Client: The target is the cysteine-rich protein YhjQ from Nitrosocosmicus: MNTSLINQKNQTCIDTCNECAMMCEACCTECMSNTEMAGMMGRCMMMCRDCALMCTMTAMMMARGSEYSKQMCEMCATICDACAMECEKMGNKMEACKECAEMCKKCAQECRNMMR

The starting design is a 71-residue minibinder: MAEELRRLREELSAEEFVDAAIERLSRSDSEMQRAMAKVLEVLKESGEPLAAEWGKGFVNIFIEYAPEVLD

Predicted starting complex, target first:
Amino acid sequence: MNTSLINQKNQTCIDTCNECAMMCEACCTECMSNTEMAGMMGRCMMMCRDCALMCTMTAMMMARGSEYSKQMCEMCATICDACAMECEKMGNKMEACKECAEMCKKCAQECRNMMR
Amino acid sequence: MAEELRRLREELSAEEFVDAAIERLSRSDSEMQRAMAKVLEVLKESGEPLAAEWGKGFVNIFIEYAPEVLD
């Protein structure tokens, strides 16, 4: 890997996607630990795990300078919006979900910025 | 497309499902679906031991949470 080729424009989006992936993993772990609400949190947990995967793949593709980075960002923004919506449903019950929703919205915005 | 991929997900192994998804998505009139196929091809060519499971997970994200991308 040649890190000297990482475009400064890409670096912001890469960093945001990595932060989002970490937040989504942490949120999923918090949801799994809450046995009293597990039935209510299933969709949120699944969405967080899937969003984390999407963000991680997007960051890697951008770091590689892939010609498909803009398409990945479009797909990532779509998934991050969906994840934010699911997390918001649980945000008044769990602070981690509120924080995750906000991070997903930020990530979607950064991905859309990359598509310009 | 979403209903076809949902059915195949239940019938096929992860590797078979990814191959079937690539075939169908690459033929699509949708630029986004063709891009999905290319992402799956990159994952498959990566040589990663879990590439098929990651590819299946990637497609499943859209089946479950954004099926409009597949229609």

Where do they meet?

Consultant: On a helical face of the target rich in methionine, including Met47, Met54, Met57, Met61, Met72 and Met75, with polar groups supplied by Asp50, Tyr68, Gln71 and Glu74. The binder covers it with its third and fourth helices. All structures and outcomes here are computed predictions, not measurements. Each round mutates the current lead, the best binder so far, and mutations carry forward only if the result ranks higher.

Client: What does F62R do, in the fourth helix?

Consultant: It ranks lower than the starting design. The binder's Phe62 rests against target Met75, whereas with arginine the model finds no reliable placement for the binder. A charged group probably suits this greasy surface poorly.

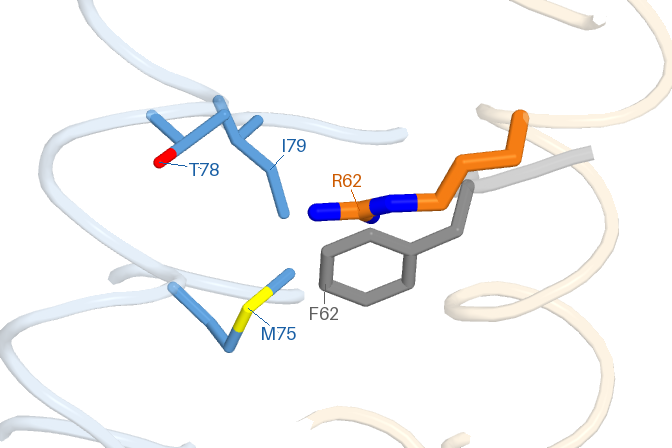
F62R beside target Met75, Thr78 and Ile79, with the old side chain gray, the new one orange and target residues blue. Each close-up shows one of several predicted models, with close polar atoms joined by dashes; some don't hold up in repeat predictions, and the text doesn't count them.

Client: And Y65N, a turn further along?

Consultant: That is a predicted gain, and it becomes the current lead. The binder's Tyr65 lies against target Arg43, Met47 and Asp50. Asparagine gives up Arg43, keeps Met47 and hydrogen-bonds to Asp50. A more compact polar side chain may fit better beside that carboxylate.

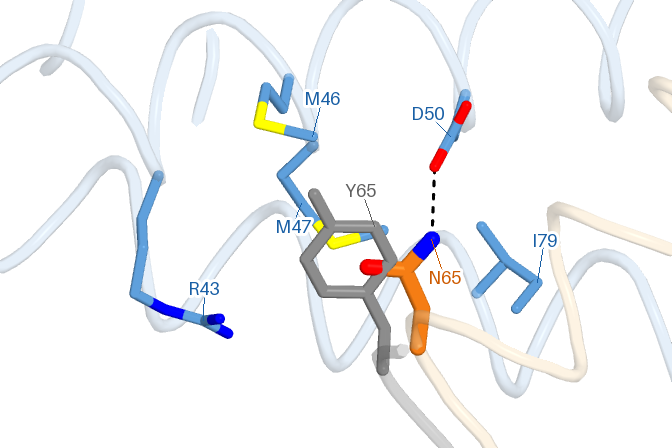
Y65N with target Arg43, Met47 and Asp50.

Client: What about R34Y+N65H, spanning both helices?

Consultant: The pair ranks far higher, and both are kept. The binder's Arg34 has no stable partner, while Tyr34 grazes target Tyr68. Its His65 retains the Met47 contact and Asp50 hydrogen bond and also nestles against that aspartate. Elsewhere, binder Trp54 picks up target Thr56. Histidine may combine bonding with a snug fit, but this round cannot divide the credit.

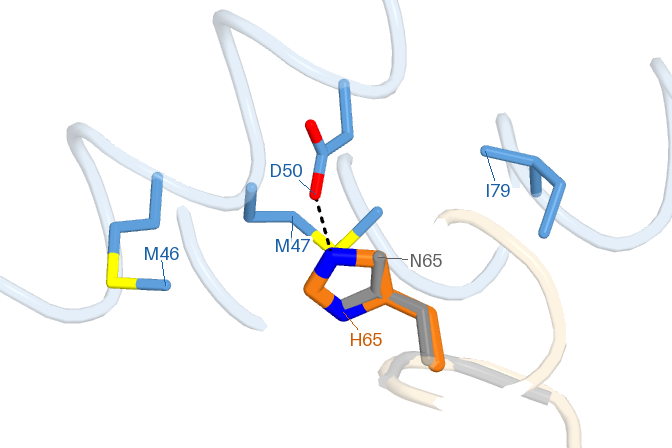
N65H with target Met46, Met47, Asp50 and Ile79.

Client: How does I61V fare, in the fourth helix?

Consultant: It is expected to reduce affinity. The binder's Ile61 reaches target Asp50, Leu53, Met54 and Ile79. Valine, one carbon smaller, loses Leu53, which suggests that isoleucine's extra reach helps fill this spot.

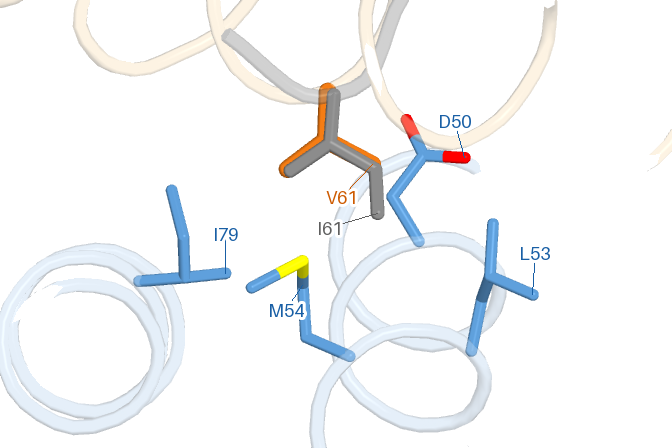
I61V among target Asp50, Leu53, Met54 and Ile79.

Client: And M36I+F62V, one in each helix?

Consultant: A large predicted loss. Binder residue 36 still meets target Met75 as isoleucine. However, the binder's Phe62 spans target Met54, Met75 and Ile79 in the current lead, and valine only brushes Met75. Binder Trp54 also loses target Leu53, Thr56 and Met57. The missing ring is a plausible cause, though neither mutation is isolated.

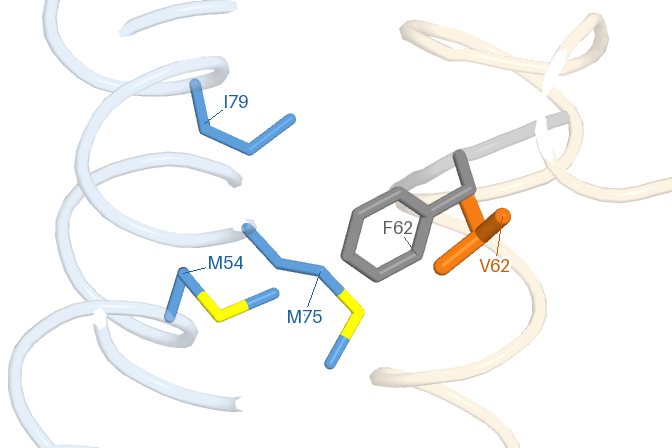
F62V with target Met54, Met75 and Ile79.

Client: What happens with M32L+A35P, in the third helix?

Consultant: This design is less likely to bind, by the model. The binder's Leu32 keeps methionine's contacts with target Gln71, Glu74 and Met75, and its Pro35 adds Tyr68 to alanine's contact with Gln71. Yet binder Phe58 loses target Met75. Proline lacks the backbone NH that helices use for hydrogen bonding, so it may distort this one, but leucine could contribute too.

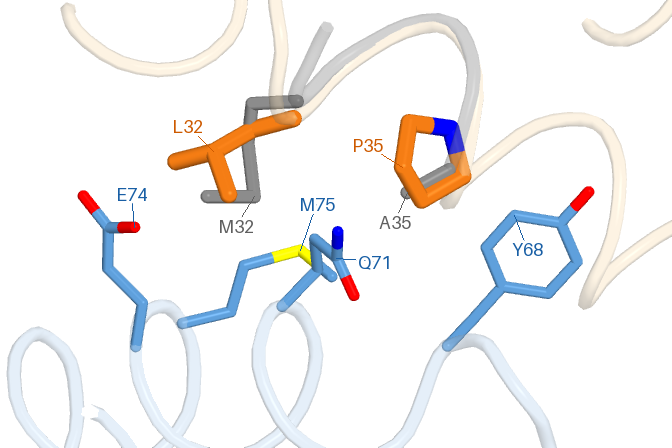
M32L+A35P with target Tyr68, Gln71, Glu74 and Met75.

Client: What does F58H do, in the fourth helix?

Consultant: It is predicted to destabilize the complex greatly. The binder's Phe58 sits among target Met54, Met57, Met72 and Met75, and with histidine no dependable arrangement emerges. Methionine's flexible, sulfur-containing chain fits well around a phenyl ring, so a smaller, more polar ring is probably a poor substitute.

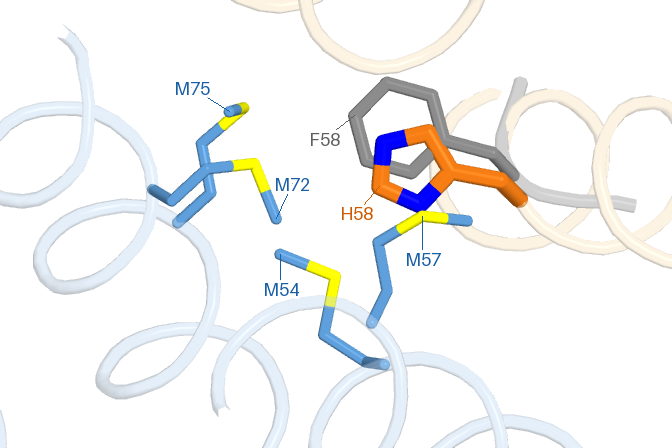
F58H among target Met54, Met57, Met72 and Met75.

Client: And Y34L+F62H?

Consultant: It ranks far lower. The binder gives up Tyr34, which skims target Tyr68, and Phe62, which covers target Met54, Met75 and Ile79. The new complex is too uncertain to show contacts. As with arginine, polarity at position 62 may be the trouble, although the accompanying mutation clouds that reading.

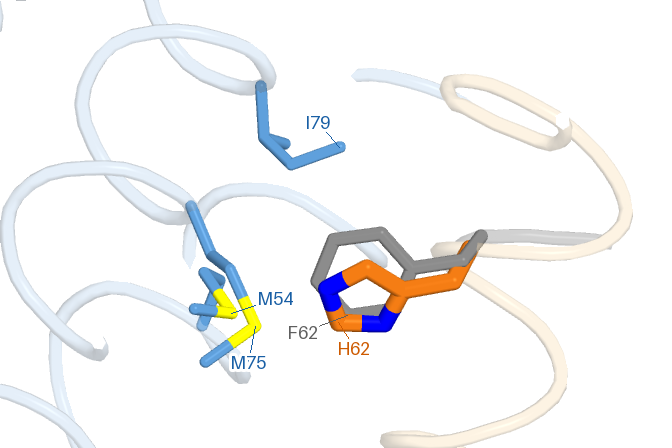
F62H with target Met54, Met75 and Ile79.

Client: How about Y34K+K38M, a turn apart in the third helix?

Consultant: The result is a predicted loss. The binder's Lys34 lacks tyrosine's light touch on target Tyr68, while its Met38 lies against that ring as lysine does. Binder Trp54 also loses target Thr56 and Met57. Either mutation could be responsible.

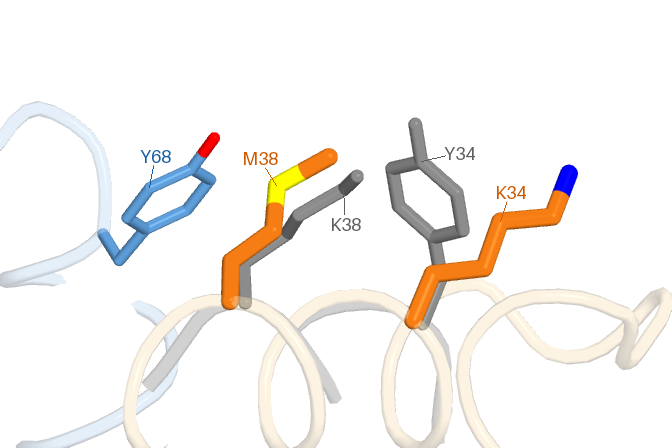
Y34K+K38M beside target Tyr68.

Client: What about M32H, earlier in that helix?

Consultant: It is expected to enhance affinity, and it joins the current lead. The binder's His32 keeps methionine's contacts with target Gln71, Glu74 and Met75 and adds a hydrogen bond to Glu74. Binder Glu31, Val39 and Val42 gain target Gln71, Met57 and Met60, respectively, while binder Ala35 loses Gln71 and Trp54 eases away from target Leu53 and Thr56. Giving the carboxylate a partner without sacrificing packing plausibly explains the gain.

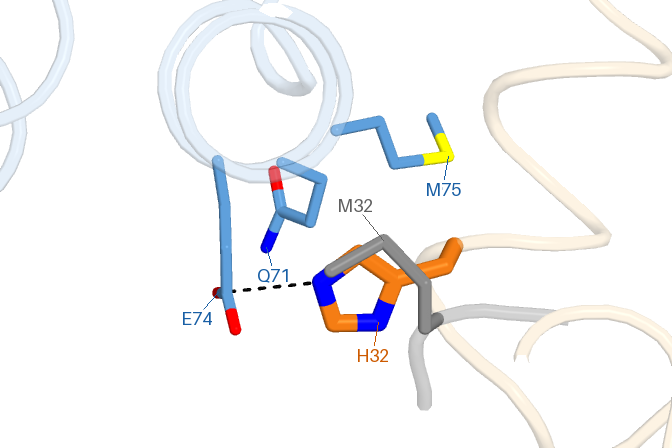
M32H with target Gln71, Glu74 and Met75.

Client: And E45Q, toward that helix's other end?

Consultant: The ranking is essentially unchanged, so the binder keeps Glu45. Neither side chain makes a lasting contact with the target, and the charge here seems to matter little.

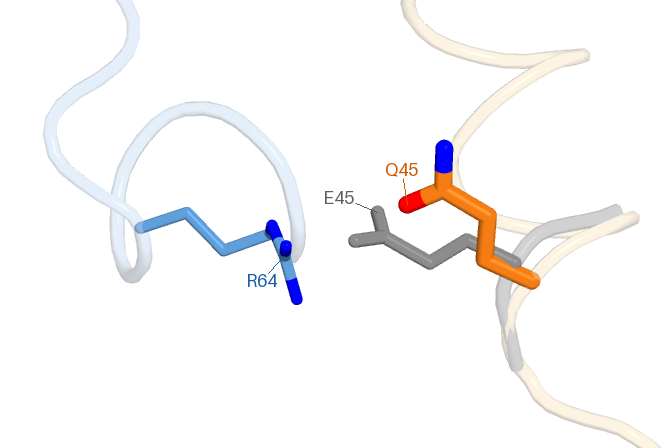
E45Q with target Arg64.

Client: What comes of H32G+I61V?

Consultant: It is far less likely to bind, by the model, and has no trustworthy bound structure. Glycine removes the binder side chain that bonds to target Glu74 and tends to loosen helices, while valine shortens the one reaching target Leu53. I61V alone already ranks lower, and glycine probably compounds the damage.

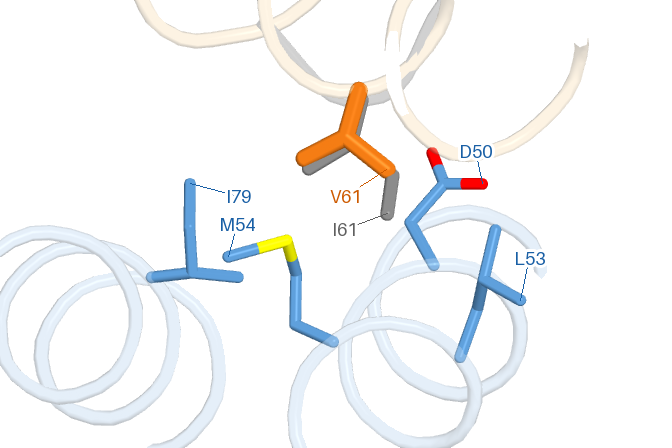
I61V with target Asp50, Leu53, Met54 and Ile79.

Client: And W54Y, in the fourth helix?

Consultant: It ranks about level with the current lead and is not kept. The binder's Trp54 now only skims target Leu53 and Met57, and tyrosine skims Leu53 alone. Such a marginal position apparently accepts either ring.

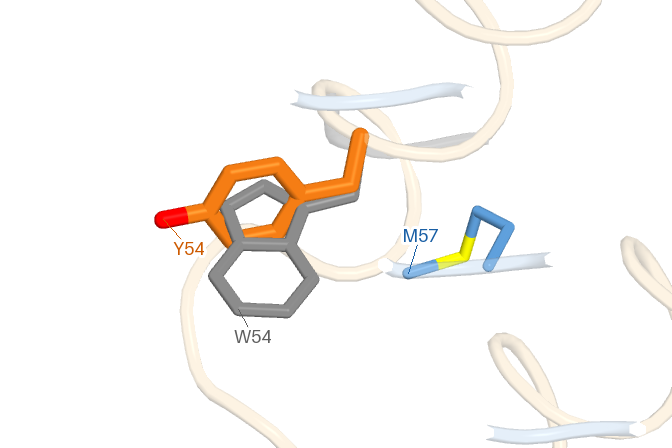
W54Y beside target Met57.

Client: What does A35L do, in the third helix?

Consultant: It brings a large predicted loss. The binder's Ala35 tucks against target Tyr68 and Met72, whereas leucine meets Tyr68 and Gln71. Binder Glu31 and His32 both lose Gln71, including Glu31's hydrogen bond, although Trp54 settles closer to target Leu53 and Met57. The added bulk seems to wedge neighboring contacts apart.

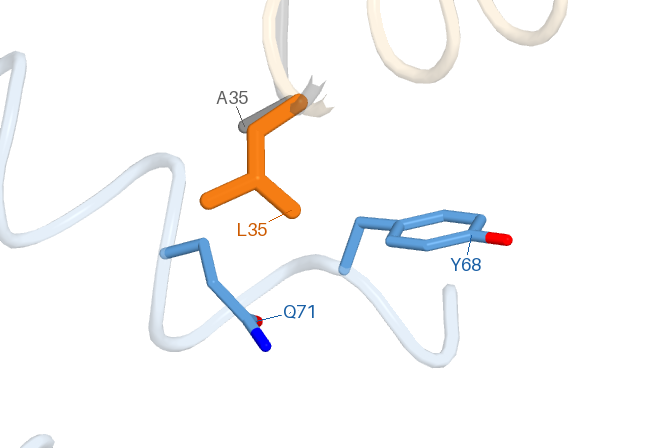
A35L with target Tyr68 and Gln71, the old binder laid onto the new pose.

Client: How about A66R, in the loop after the fourth helix?

Consultant: That is expected to reduce affinity sharply. The binder's Ala66 lightly touches target Thr78 and Ile79. Arginine hydrogen-bonds to Thr78, but binder Phe58 loses target Met54. Accommodating a long, charged side chain may cost more in central packing than the new bond returns.

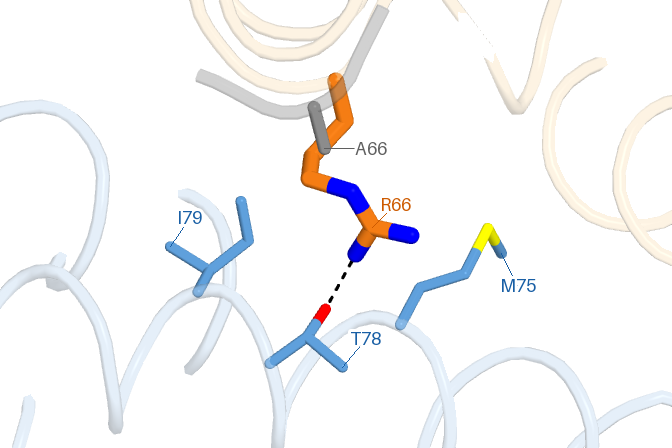
A66R with target Met75, Thr78 and Ile79.

Client: And L43R, back in the third helix?

Consultant: The design ranks far lower. The binder's Leu43 rests on target Met57, while arginine merely grazes Met60. Binder Val39 and Val42 lose target Met57 and Met60, respectively, though binder Ala35 gains Gln71 and Trp54 gains Met57. The charge probably disrupts this hydrophobic patch.

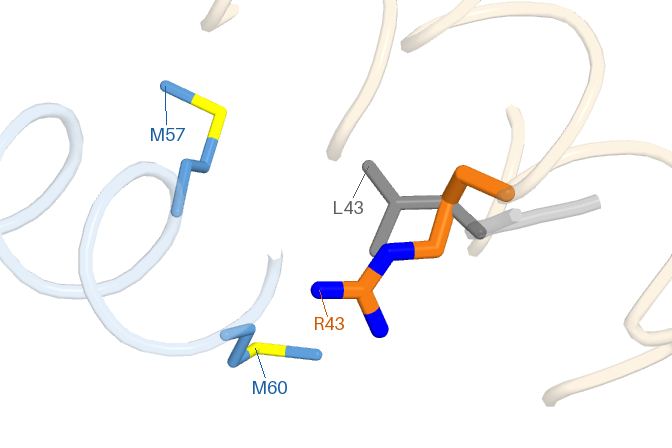
L43R with target Met57 and Met60.

Client: What about G57S+A66L, in the fourth helix and the loop?

Consultant: Together they are predicted to destabilize the complex. Binder residue 57 just brushes target Leu53 either way. The binder's Leu66 makes fuller contact than alanine, against target Met75, Thr78 and Ile79, and its His65 gains Ile79. However, binder Met36 loses target Met75, and Phe58 again loses target Met54. That echo of arginine suggests bulk at 66 shifts the interface, though serine may share the blame.

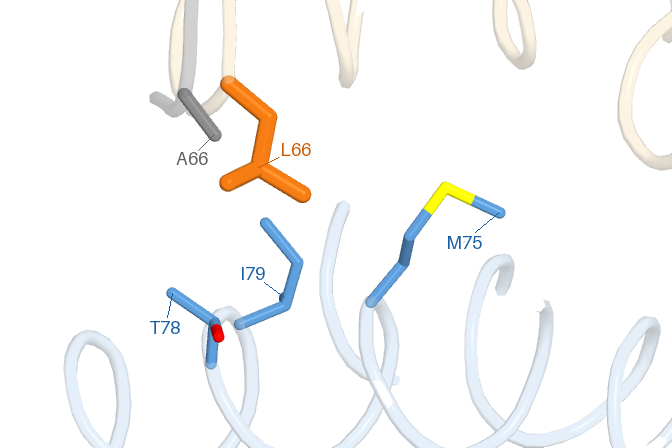
A66L with target Met75, Thr78 and Ile79.

Client: How does F58L fare?

Consultant: It is much less likely to bind, by the model. In the current lead, binder Phe58 engages target Met54, Met57 and Met72, while leucine scarcely reaches Leu53 and Met54. Binder Met36, Val39 and Val42 lose contacts too, despite gains by Ala35 and Phe62. Together with the histidine result, this suggests the position needs a side chain both large and nonpolar.

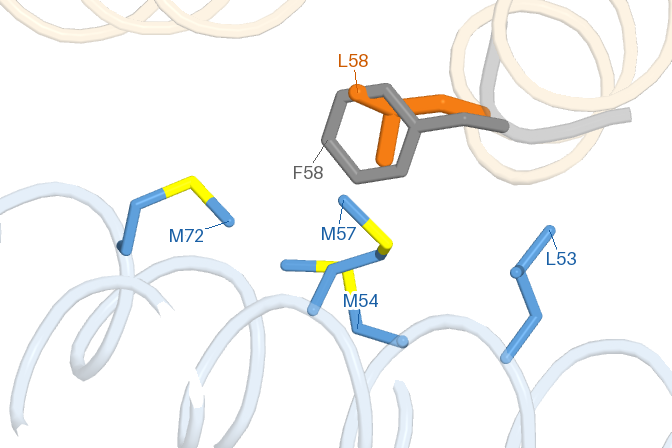
F58L among target Leu53, Met54, Met57 and Met72.

Client: And H65Y, restoring the starting residue?

Consultant: A large predicted loss. Both binder side chains touch target Met47 and Asp50 and hydrogen-bond to Asp50, so the contacts do not explain it. The comparison does isolate the model's preference for histidine over tyrosine here.

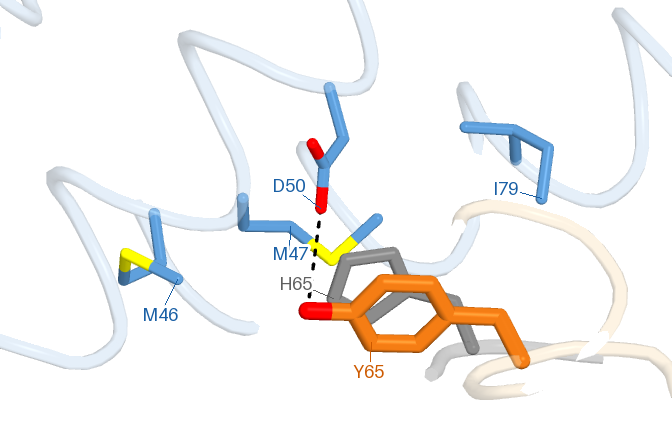
H65Y with target Met46, Met47, Asp50 and Ile79.

Client: Which design is best overall?

Consultant: The one carrying M32H+R34Y+Y65H. It ranks far higher than the start, and its interface is modelled with confidence: MAEELRRLREELSAEEFVDAAIERLSRSDSEHQYAMAKVLEVLKESGEPLAAEWGKGFVNIFIEHAPEVLD

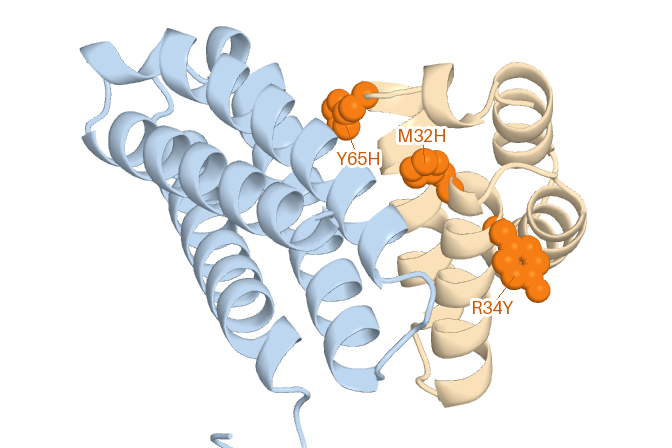
The whole final complex, with the target pale blue, the binder pale orange and the M32H+R34Y+Y65H side chains as orange spheres.

Client: So what does this target want from a binder?

Consultant: The predictions favor a nonpolar center against the target's methionines. Binder Phe58, Ile61 and Phe62 carry it, supported by Leu43 and by contacts from Met36, Val39 and Val42. At the edges, they favor histidines at binder positions 32 and 65, which fit against the surface while hydrogen-bonding to target Glu74 and Asp50. Around target Tyr68, they favor a small binder Ala35 between Tyr34 and Lys38, though the separate value of those two is unresolved. Binder positions 45 and 54 tolerate the conservative changes tried.

They argue against shrinking the central side chains, placing charged or polar groups at 43, 58 or 62, adding bulk at 35 or 66, and using tyrosine at 65. An extra contact or hydrogen bond is a poor bargain, by the model, when it displaces the packing against the methionines.